Researcher: The target is large ribosomal subunit protein bL21 from Desulfovibrionales.

Target sequence: MRYAIVESGGKQYRMEEGLSLKVDRIQAEPGTDVILDKVLMVGGENEAKAGQPYLPEASVACEVLEHGRDKKIIVFRFLRRKDSRKKQGHRQEFTRVKVKSIQA

Starting nanobody: EVQLVESGGGLVQAGGSLRLSCAASGFTSGPNWMDWYRQAPGKQRVVVASIDIDGDTDYSNSVKGRFTISRDNAKNTVYLQMNSLKPEDTAVYYCAAIQFGPKLKFSLYWGQGTQVTVSS

Backbone model:
């Protein structure tokens, strides 16, 4: 099956048609489609294609399913402020998307 | 120099099992994804299983429930446990690695392949 590696929000995601996954928040309404055009690579079938850094004619169409925010498990709340700073980057908004098609 | 070396292929009867290994060397840090591909005679090479650096796995529909990918980071080795083998699983199996470098540059590495033959 074909996959694409896509950059969104400074992170890289491996996407396959039919997959649903969480990505960092995308500015779009649930139920709408978004086109992700920062495609780094397409593979899984045939010879893999790599961008420099992006494949200019490649894109991934996704349906926006929902938005949310990850819940953290707080185990050492009594620990020093340094552990609290580690938790500052854990409160992440996400968007769940369904990969509809990969155009390469 | 990065190298991927597959082993564990062979001849097995339908319904049997095999475990493939892919030993990786030359990485300064673990690759972002490790994949197993297969290429049946006269067919395209296609991915059947994938594992990322966090241990999350994914499978093609044709092998889901029968094949299990796993990794041993201490040995830099990825495994493919293949159960309930069918004649249609006959193929050369390739290990592949995807490694990101700085500035979104990445490398794709392939092993030499190992033959799996499933007789009826």
């Amino acid at each position: 099956m074909r996959y694409a590696i896509v950059e969104s929000g400074g992170k890289q995601y491996r996407m396959e048609e039919g997959l649903s996954l969480k990505v960092d928040r995308i500015q779009a309404e649930p139920g709408t489609d978004v086109i992700l055009d920062k495609v780094l690579m397409v593979g899984g079938e045939n010879e893999a294609k790599a961008g420099q850094p992006y494949l200019p004619e490649a894109s991934v169409a996704c349906e926006v399913l929902e938005h949310g925010r990850d819940k953290k498990i707080i185990v050492f709340r009594f620990l020093r402020r340094k552990d609290s700073r580690k938790k500052q980057g854990h409160r992440q908004e996400f968007t769940r998307v369904k990969v509809k098609s990969i155009q390469a | 120099e990065v190298q991927l070396v597959e082993s564990g292929g062979g001849l097995v009867q339908a319904g049997g099992s095999l475990r493939l290994s892919c030993a990786a060397s030359g990485f300064t840090s673990g690759p972002n994804w490790m994949d197993w591909y297969r290429q049946a005679p006269g067919k395209q090479r296609v991915v059947v299983a994938s594992i990322d650096i966090d241990g999350d796995t994914d499978y093609s529909n044709s092998v889901k429930g029968r094949f299990t990918i796993s990794r041993d980071n201490a040995k830099n080795t990825v495994y493919l446990q293949m159960n309930s083998l069918k004649p249609e699983d006959t193929a050369v199996y390739y290990c592949a690695a995807i490694q990101f470098g700085p500035k979104l540059k990445f490398s794709l590495y392939w092993g030499q392949g190992t033959q799996v033959t499933v007789s009826s």

Modeller: All structures and changes in binding here are predictions, not measurements.

Researcher: Numbering sequentially along each chain, what does F106M in the nanobody's CDR3 do?

Modeller: It ranks better and becomes the baseline. Methionine rests against the target's M41 and A50 just as phenylalanine does. With the partners unchanged, a flexible chain may simply fit this nonpolar patch more comfortably than a rigid ring.

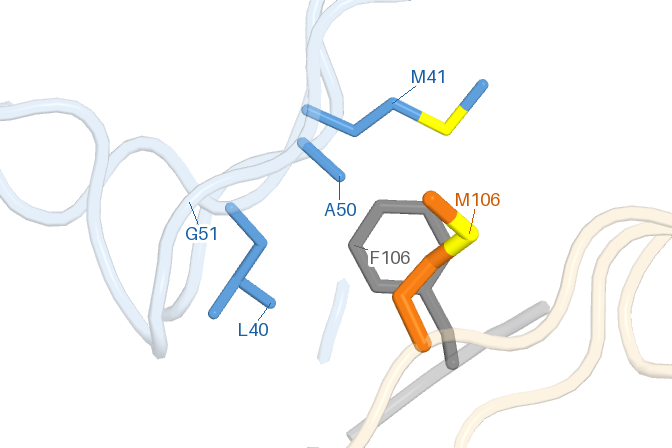
F106M beside target L40, M41, A50 and G51, with the old side chain gray, the new one orange and target residues blue. Here and below, any dashes link polar atoms that lie close in one sampled model; the description keeps to bonds found in a majority of the models.

Researcher: What about Y59P in CDR2?

Modeller: The modelled interaction gets much weaker. Tyrosine only grazes the target's M1, yet the proline candidate has no reliable placement. So small a contact hardly explains the loss; proline may instead distort the nanobody's backbone.

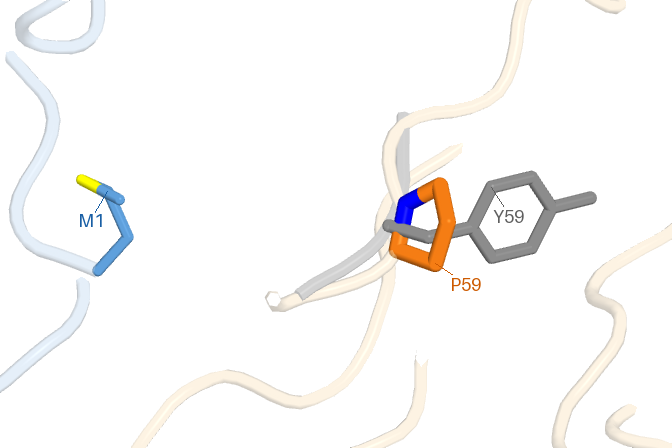
Y59P beside target M1.

Researcher: How does W33F/K105R fare?

Modeller: It ranks far worse. In the baseline, W33 of CDR1 lies across the target's I5, Q12, Y13 and R14, while K105 of CDR3 has no consistent partner. The candidate's binding geometry is uncertain, and the loss cannot be assigned to either mutation alone.

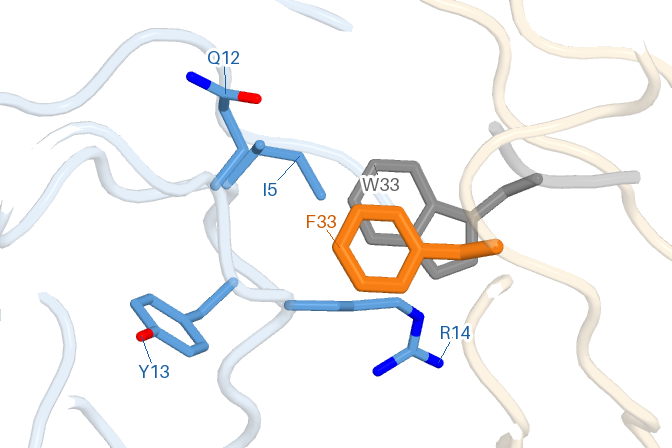
W33F with target I5, Q12, Y13 and R14.

Researcher: And D58P/I98E?

Modeller: That pair is predicted to diminish binding sharply, leaving no dependable pose. I98 in CDR3 normally nestles among the target's Y3, I5 and M41, a largely nonpolar strand surface where burying a charge is probably costly. D58 in CDR2 touches the target's M1, and proline there could add backbone strain.

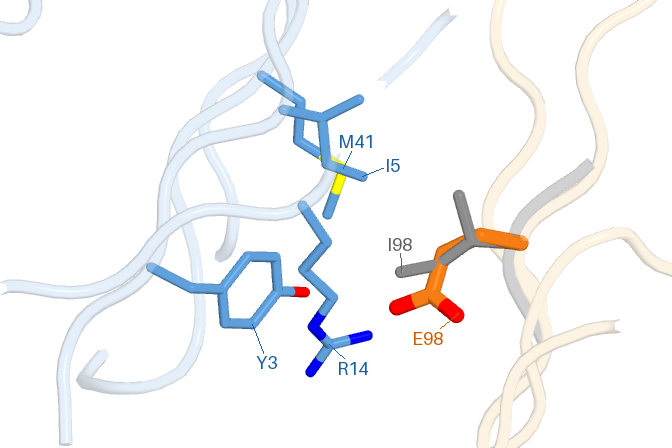
I98E, overlaid on the baseline pose, with target Y3, I5, R14 and M41.

Researcher: What happens with I53T/D58S/Q99L?

Modeller: The modelled interaction gets stronger, and all three mutations enter the baseline. D58 holds a negative charge near the target's E16, whereas S58 gives up the M1 contact and hydrogen-bonds to that glutamate. Trading repulsion for a bond is a plausible cause. Binder positions 53 and 99 have no lasting target contact before or after, though indirect effects remain possible.

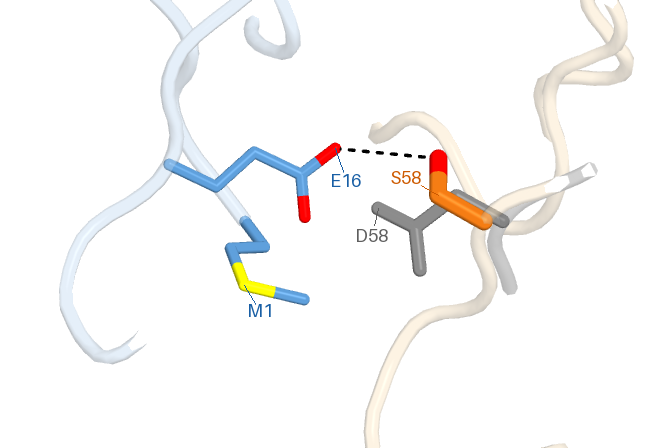
D58S with target M1 and E16.

Researcher: What does W33Y/D35T do in CDR1?

Modeller: It ranks far below the baseline and cannot be placed with confidence. Both original residues engage the target's R14: D35 through a salt bridge, and W33 by lying against it and I5. Threonine has no charge and tyrosine has a smaller ring system, so the pair may loosen both holds on the arginine.

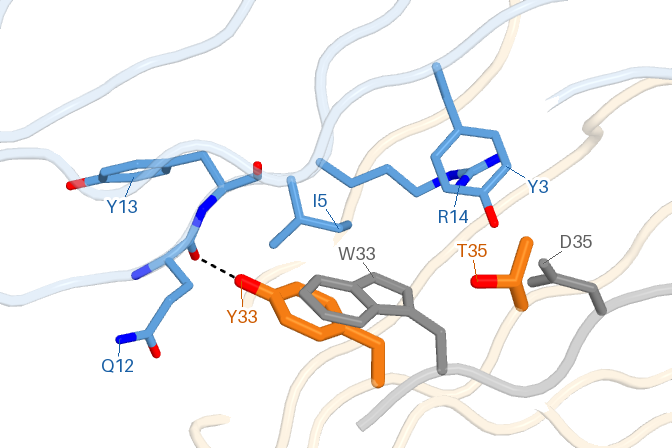
W33Y/D35T with target Y3, I5, Q12, Y13 and R14.

Researcher: How about W33Q/I98W?

Modeller: Predicted binding falls steeply, and no trustworthy pose emerges. Glutamine removes the aromatic face that meets the target's I5 and R14, while tryptophan may be too large for isoleucine's place among Y3, I5 and M41. Either could be responsible.

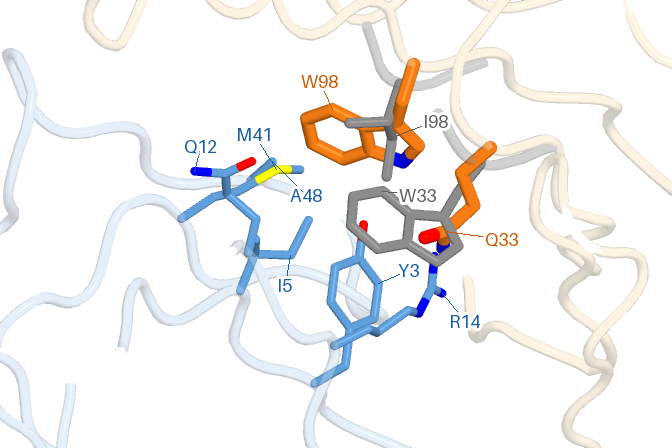
W33Q/I98W, overlaid on the baseline pose, with target Y3, I5, Q12, R14, M41 and A48.

Researcher: And W33F/F100I?

Modeller: The ranking is about unchanged, so the baseline stays. F33 keeps tryptophan's contacts with the target's I5 and R14, so phenylalanine can occupy this site. In CDR3, F100 touches the target's I5 and L40, but I100 meets Q12 instead, and the binder's M106 picks up I5 and L40. The mutations could each be neutral, or they could cancel.

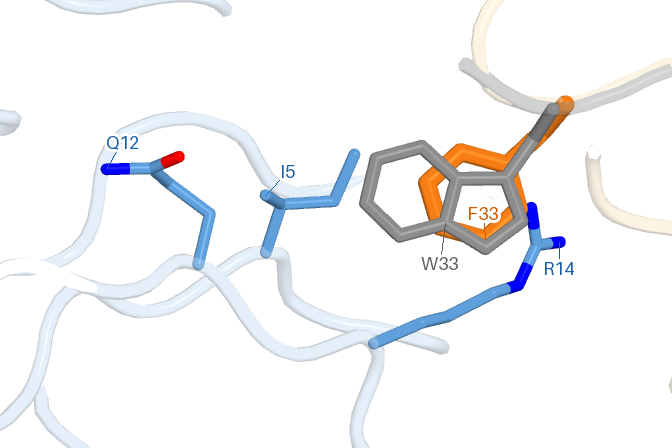
W33F with target I5, Q12 and R14.

Researcher: What does K103S do in CDR3?

Modeller: Predicted binding holds roughly level, and the mutation is not kept. Lysine and serine alike only brush the target's P53, which suggests this side chain matters little. The binder's M106 gains contact with target L40, without evident benefit.

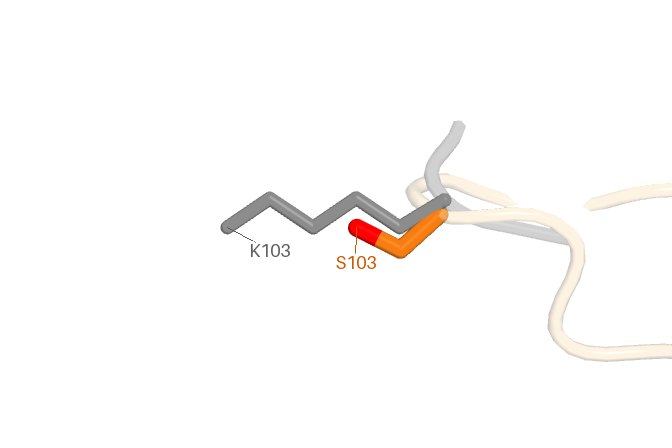
K103S, with no target residue near enough to draw.

Researcher: How does S58A/M106V compare?

Modeller: It ranks worse. Alanine lacks the hydroxyl that bonds to the target's E16 and scarcely reaches it. V106 retains the target's M41 and A50 and adds L40, while the hydrogen bond to target Y3 passes from the binder's Y37 to D35. The missing serine bond is a likely cost, but valine's shorter, branched shape may also matter.

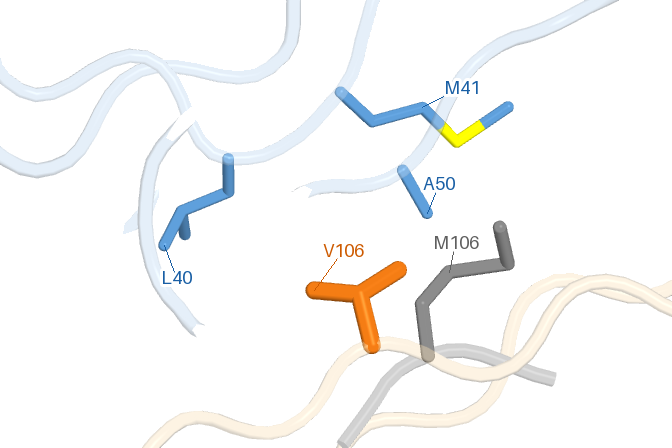
M106V with target L40, M41 and A50.

Researcher: What about D35Y alone?

Modeller: The modelled interaction becomes far weaker, with no well-defined pose. This mutation isolates position 35. Tyrosine cannot reproduce aspartate's salt bridge to the target's R14, and its bulk probably crowds the site as well.

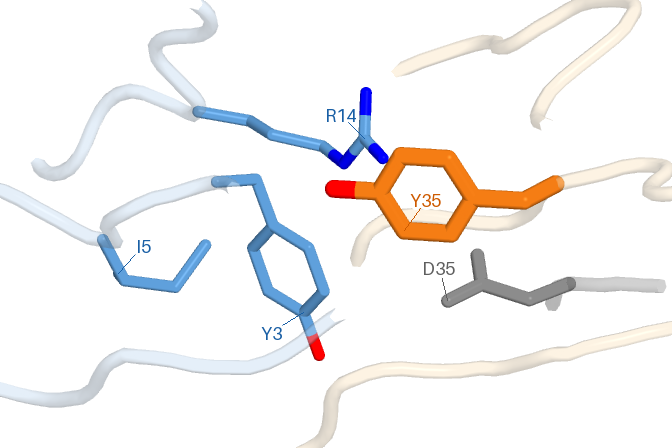
D35Y with target Y3, I5 and R14.

Researcher: And D35E/S50V/L104R?

Modeller: This candidate ranks far worse, and its placement is unreliable. In the baseline, D35 pairs with the target's R14, S50 of CDR2 hydrogen-bonds to the same arginine, and L104 of CDR3 sits against the target's L40 and P53. Glutamate keeps the charge but lengthens the reach, valine loses the hydroxyl, and arginine brings charge to a nonpolar contact. Any of these could contribute.

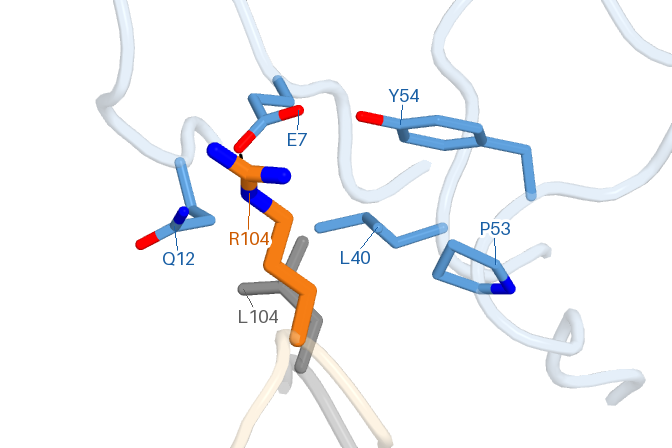
L104R with target E7, Q12, L40, P53 and Y54.

Researcher: What comes of I98W/L104W?

Modeller: It is predicted to diminish binding greatly. The aliphatic residues being replaced cover the target's Y3, I5 and M41 from position 98, and L40 and P53 from 104. Tryptophan is hydrophobic too, so size or shape is the likelier problem, though there is no credible pose to show where.

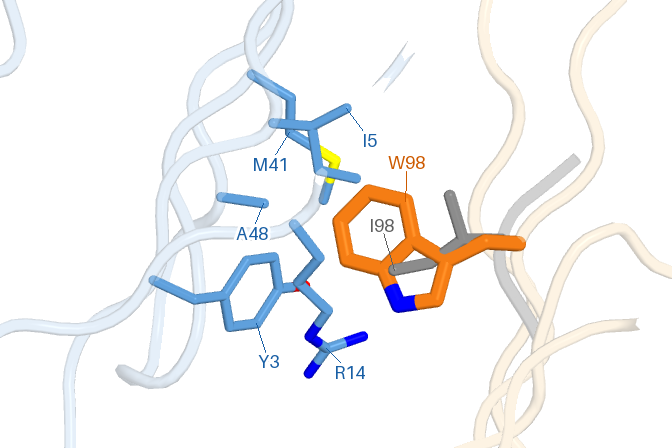
I98W, overlaid on the baseline pose, with target Y3, I5, R14, M41 and A48.

Researcher: How does L99Q/F100I fare?

Modeller: It is predicted to boost binding greatly and becomes the baseline. Position 99 returns to glutamine, still without a regular target partner. Position 100 leaves the target's I5 and L40 for Q12, the binder's M106 takes up both, and I98 loses its contact with I5.

Similar repacking accompanies W33F/F100I without a gain, so those contacts are not the whole explanation. Keeping W33, restoring Q99, or both may account for the difference.

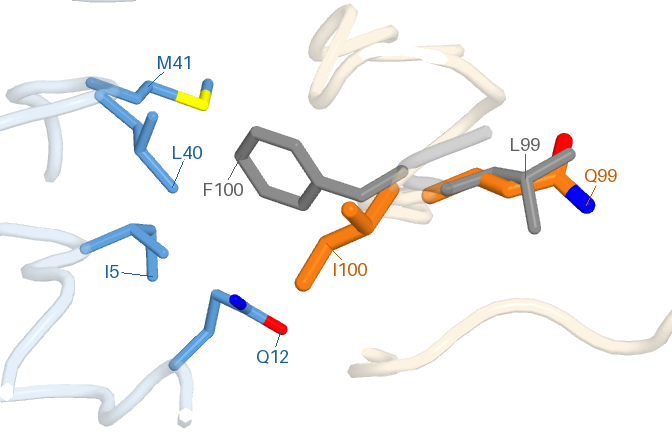
L99Q/F100I with target I5, Q12, L40 and M41.

Researcher: What does D35H do?

Modeller: The modelled interaction gets weaker. Histidine hydrogen-bonds to the target's R14 and leans on Y3, but the salt bridge is gone. The binder's S50 gains packing against R14, while framework Y37 loses its bond to the backbone of target G44. A mostly neutral ring seems an incomplete substitute for a small negative partner to arginine.

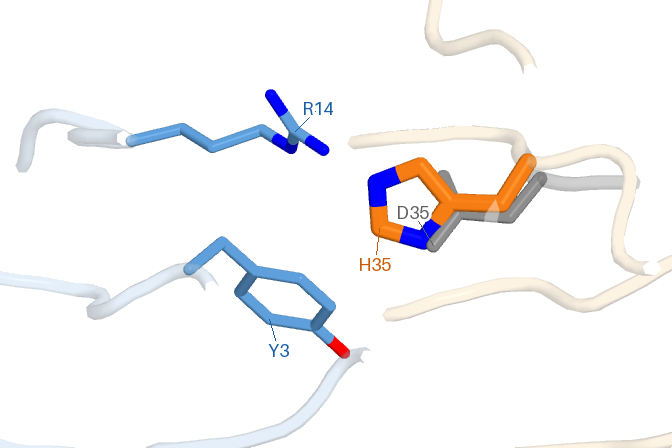
D35H with target Y3 and R14.

Researcher: And W33F/S58A/M106V?

Modeller: It ranks far worse. F33 still meets the target's I5 and R14, but A58 forfeits the bond to E16. V106 keeps the target's L40 and M41 while exchanging I5 for A50, and the binder's L104 adds target Y54. With I98 and I100 already off I5, methionine's reach may matter more now, although the three effects cannot be separated.

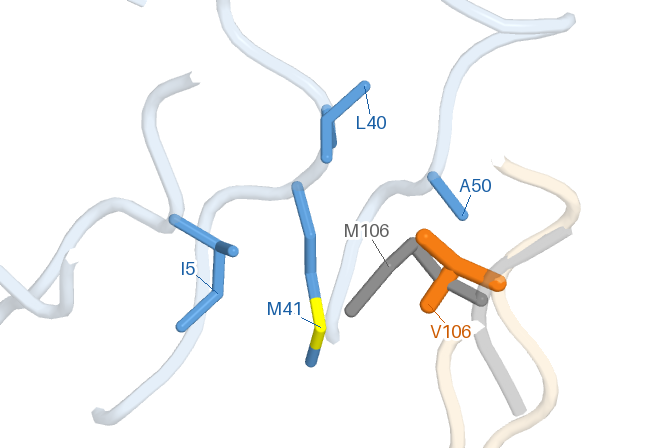
M106V with target I5, L40, M41 and A50.

Researcher: What about L104M/L108H in CDR3?

Modeller: Predicted binding diminishes. M104 keeps leucine's contacts with the target's Q12 and L40, H108 keeps M41 and adds A48, and the binder's I98 regains target I5. These contacts do not explain the decline; polar histidine may be a poorer neighbor for M41 than leucine is.

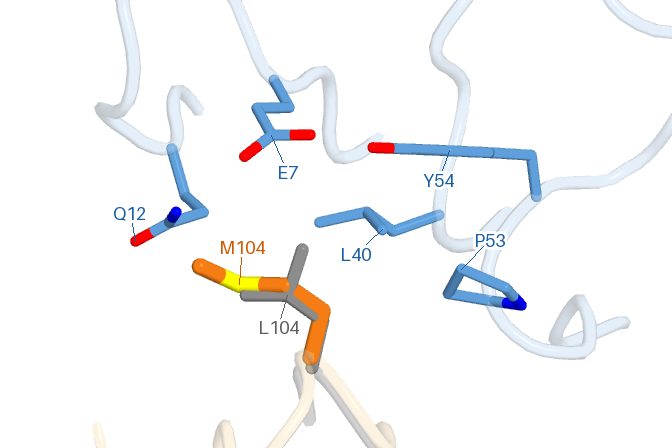
L104M with target E7, Q12, L40, P53 and Y54.

Researcher: Which candidate is best overall?

Modeller: The one produced by L99Q/F100I. It differs from the start by I53T/D58S/F100I/F106M, ranks far better, and has a confidently predicted interface.

Its sequence: EVQLVESGGGLVQAGGSLRLSCAASGFTSGPNWMDWYRQAPGKQRVVVASIDTDGDTSYSNSVKGRFTISRDNAKNTVYLQMNSLKPEDTAVYYCAAIQIGPKLKMSLYWGQGTQVTVSS

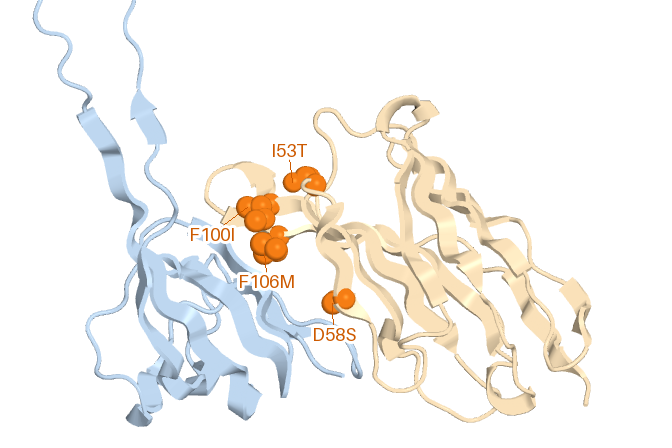
The whole complex, with the target pale blue, the binder pale orange and side chains that differ from the start as orange spheres.

Researcher: What does this target want from a binder?

Modeller: The predictions favor surrounding the target's R14 with a short acid at binder position 35, a hydroxyl at 50 and a broad aromatic face at 33, preferably tryptophan. Opposite the target's E16, they favor a small, uncharged hydrogen-bond donor such as S58. Framework Y37 and V47 hold the backbone of target G44, though no candidate varies them.

Across the target's Y3, I5, Q12, L40 and M41, the preferred CDR3 has medium-sized nonpolar side chains: I98, I100, L104, L108 and a flexible M106, with Q99 alongside.

The clearest things to avoid are swapping D35 for a ring and putting proline at 59. Combined mutations also argue against charge or tryptophan at 98 and 104, an acid or proline at 58, and trimming positions 58 and 106 together.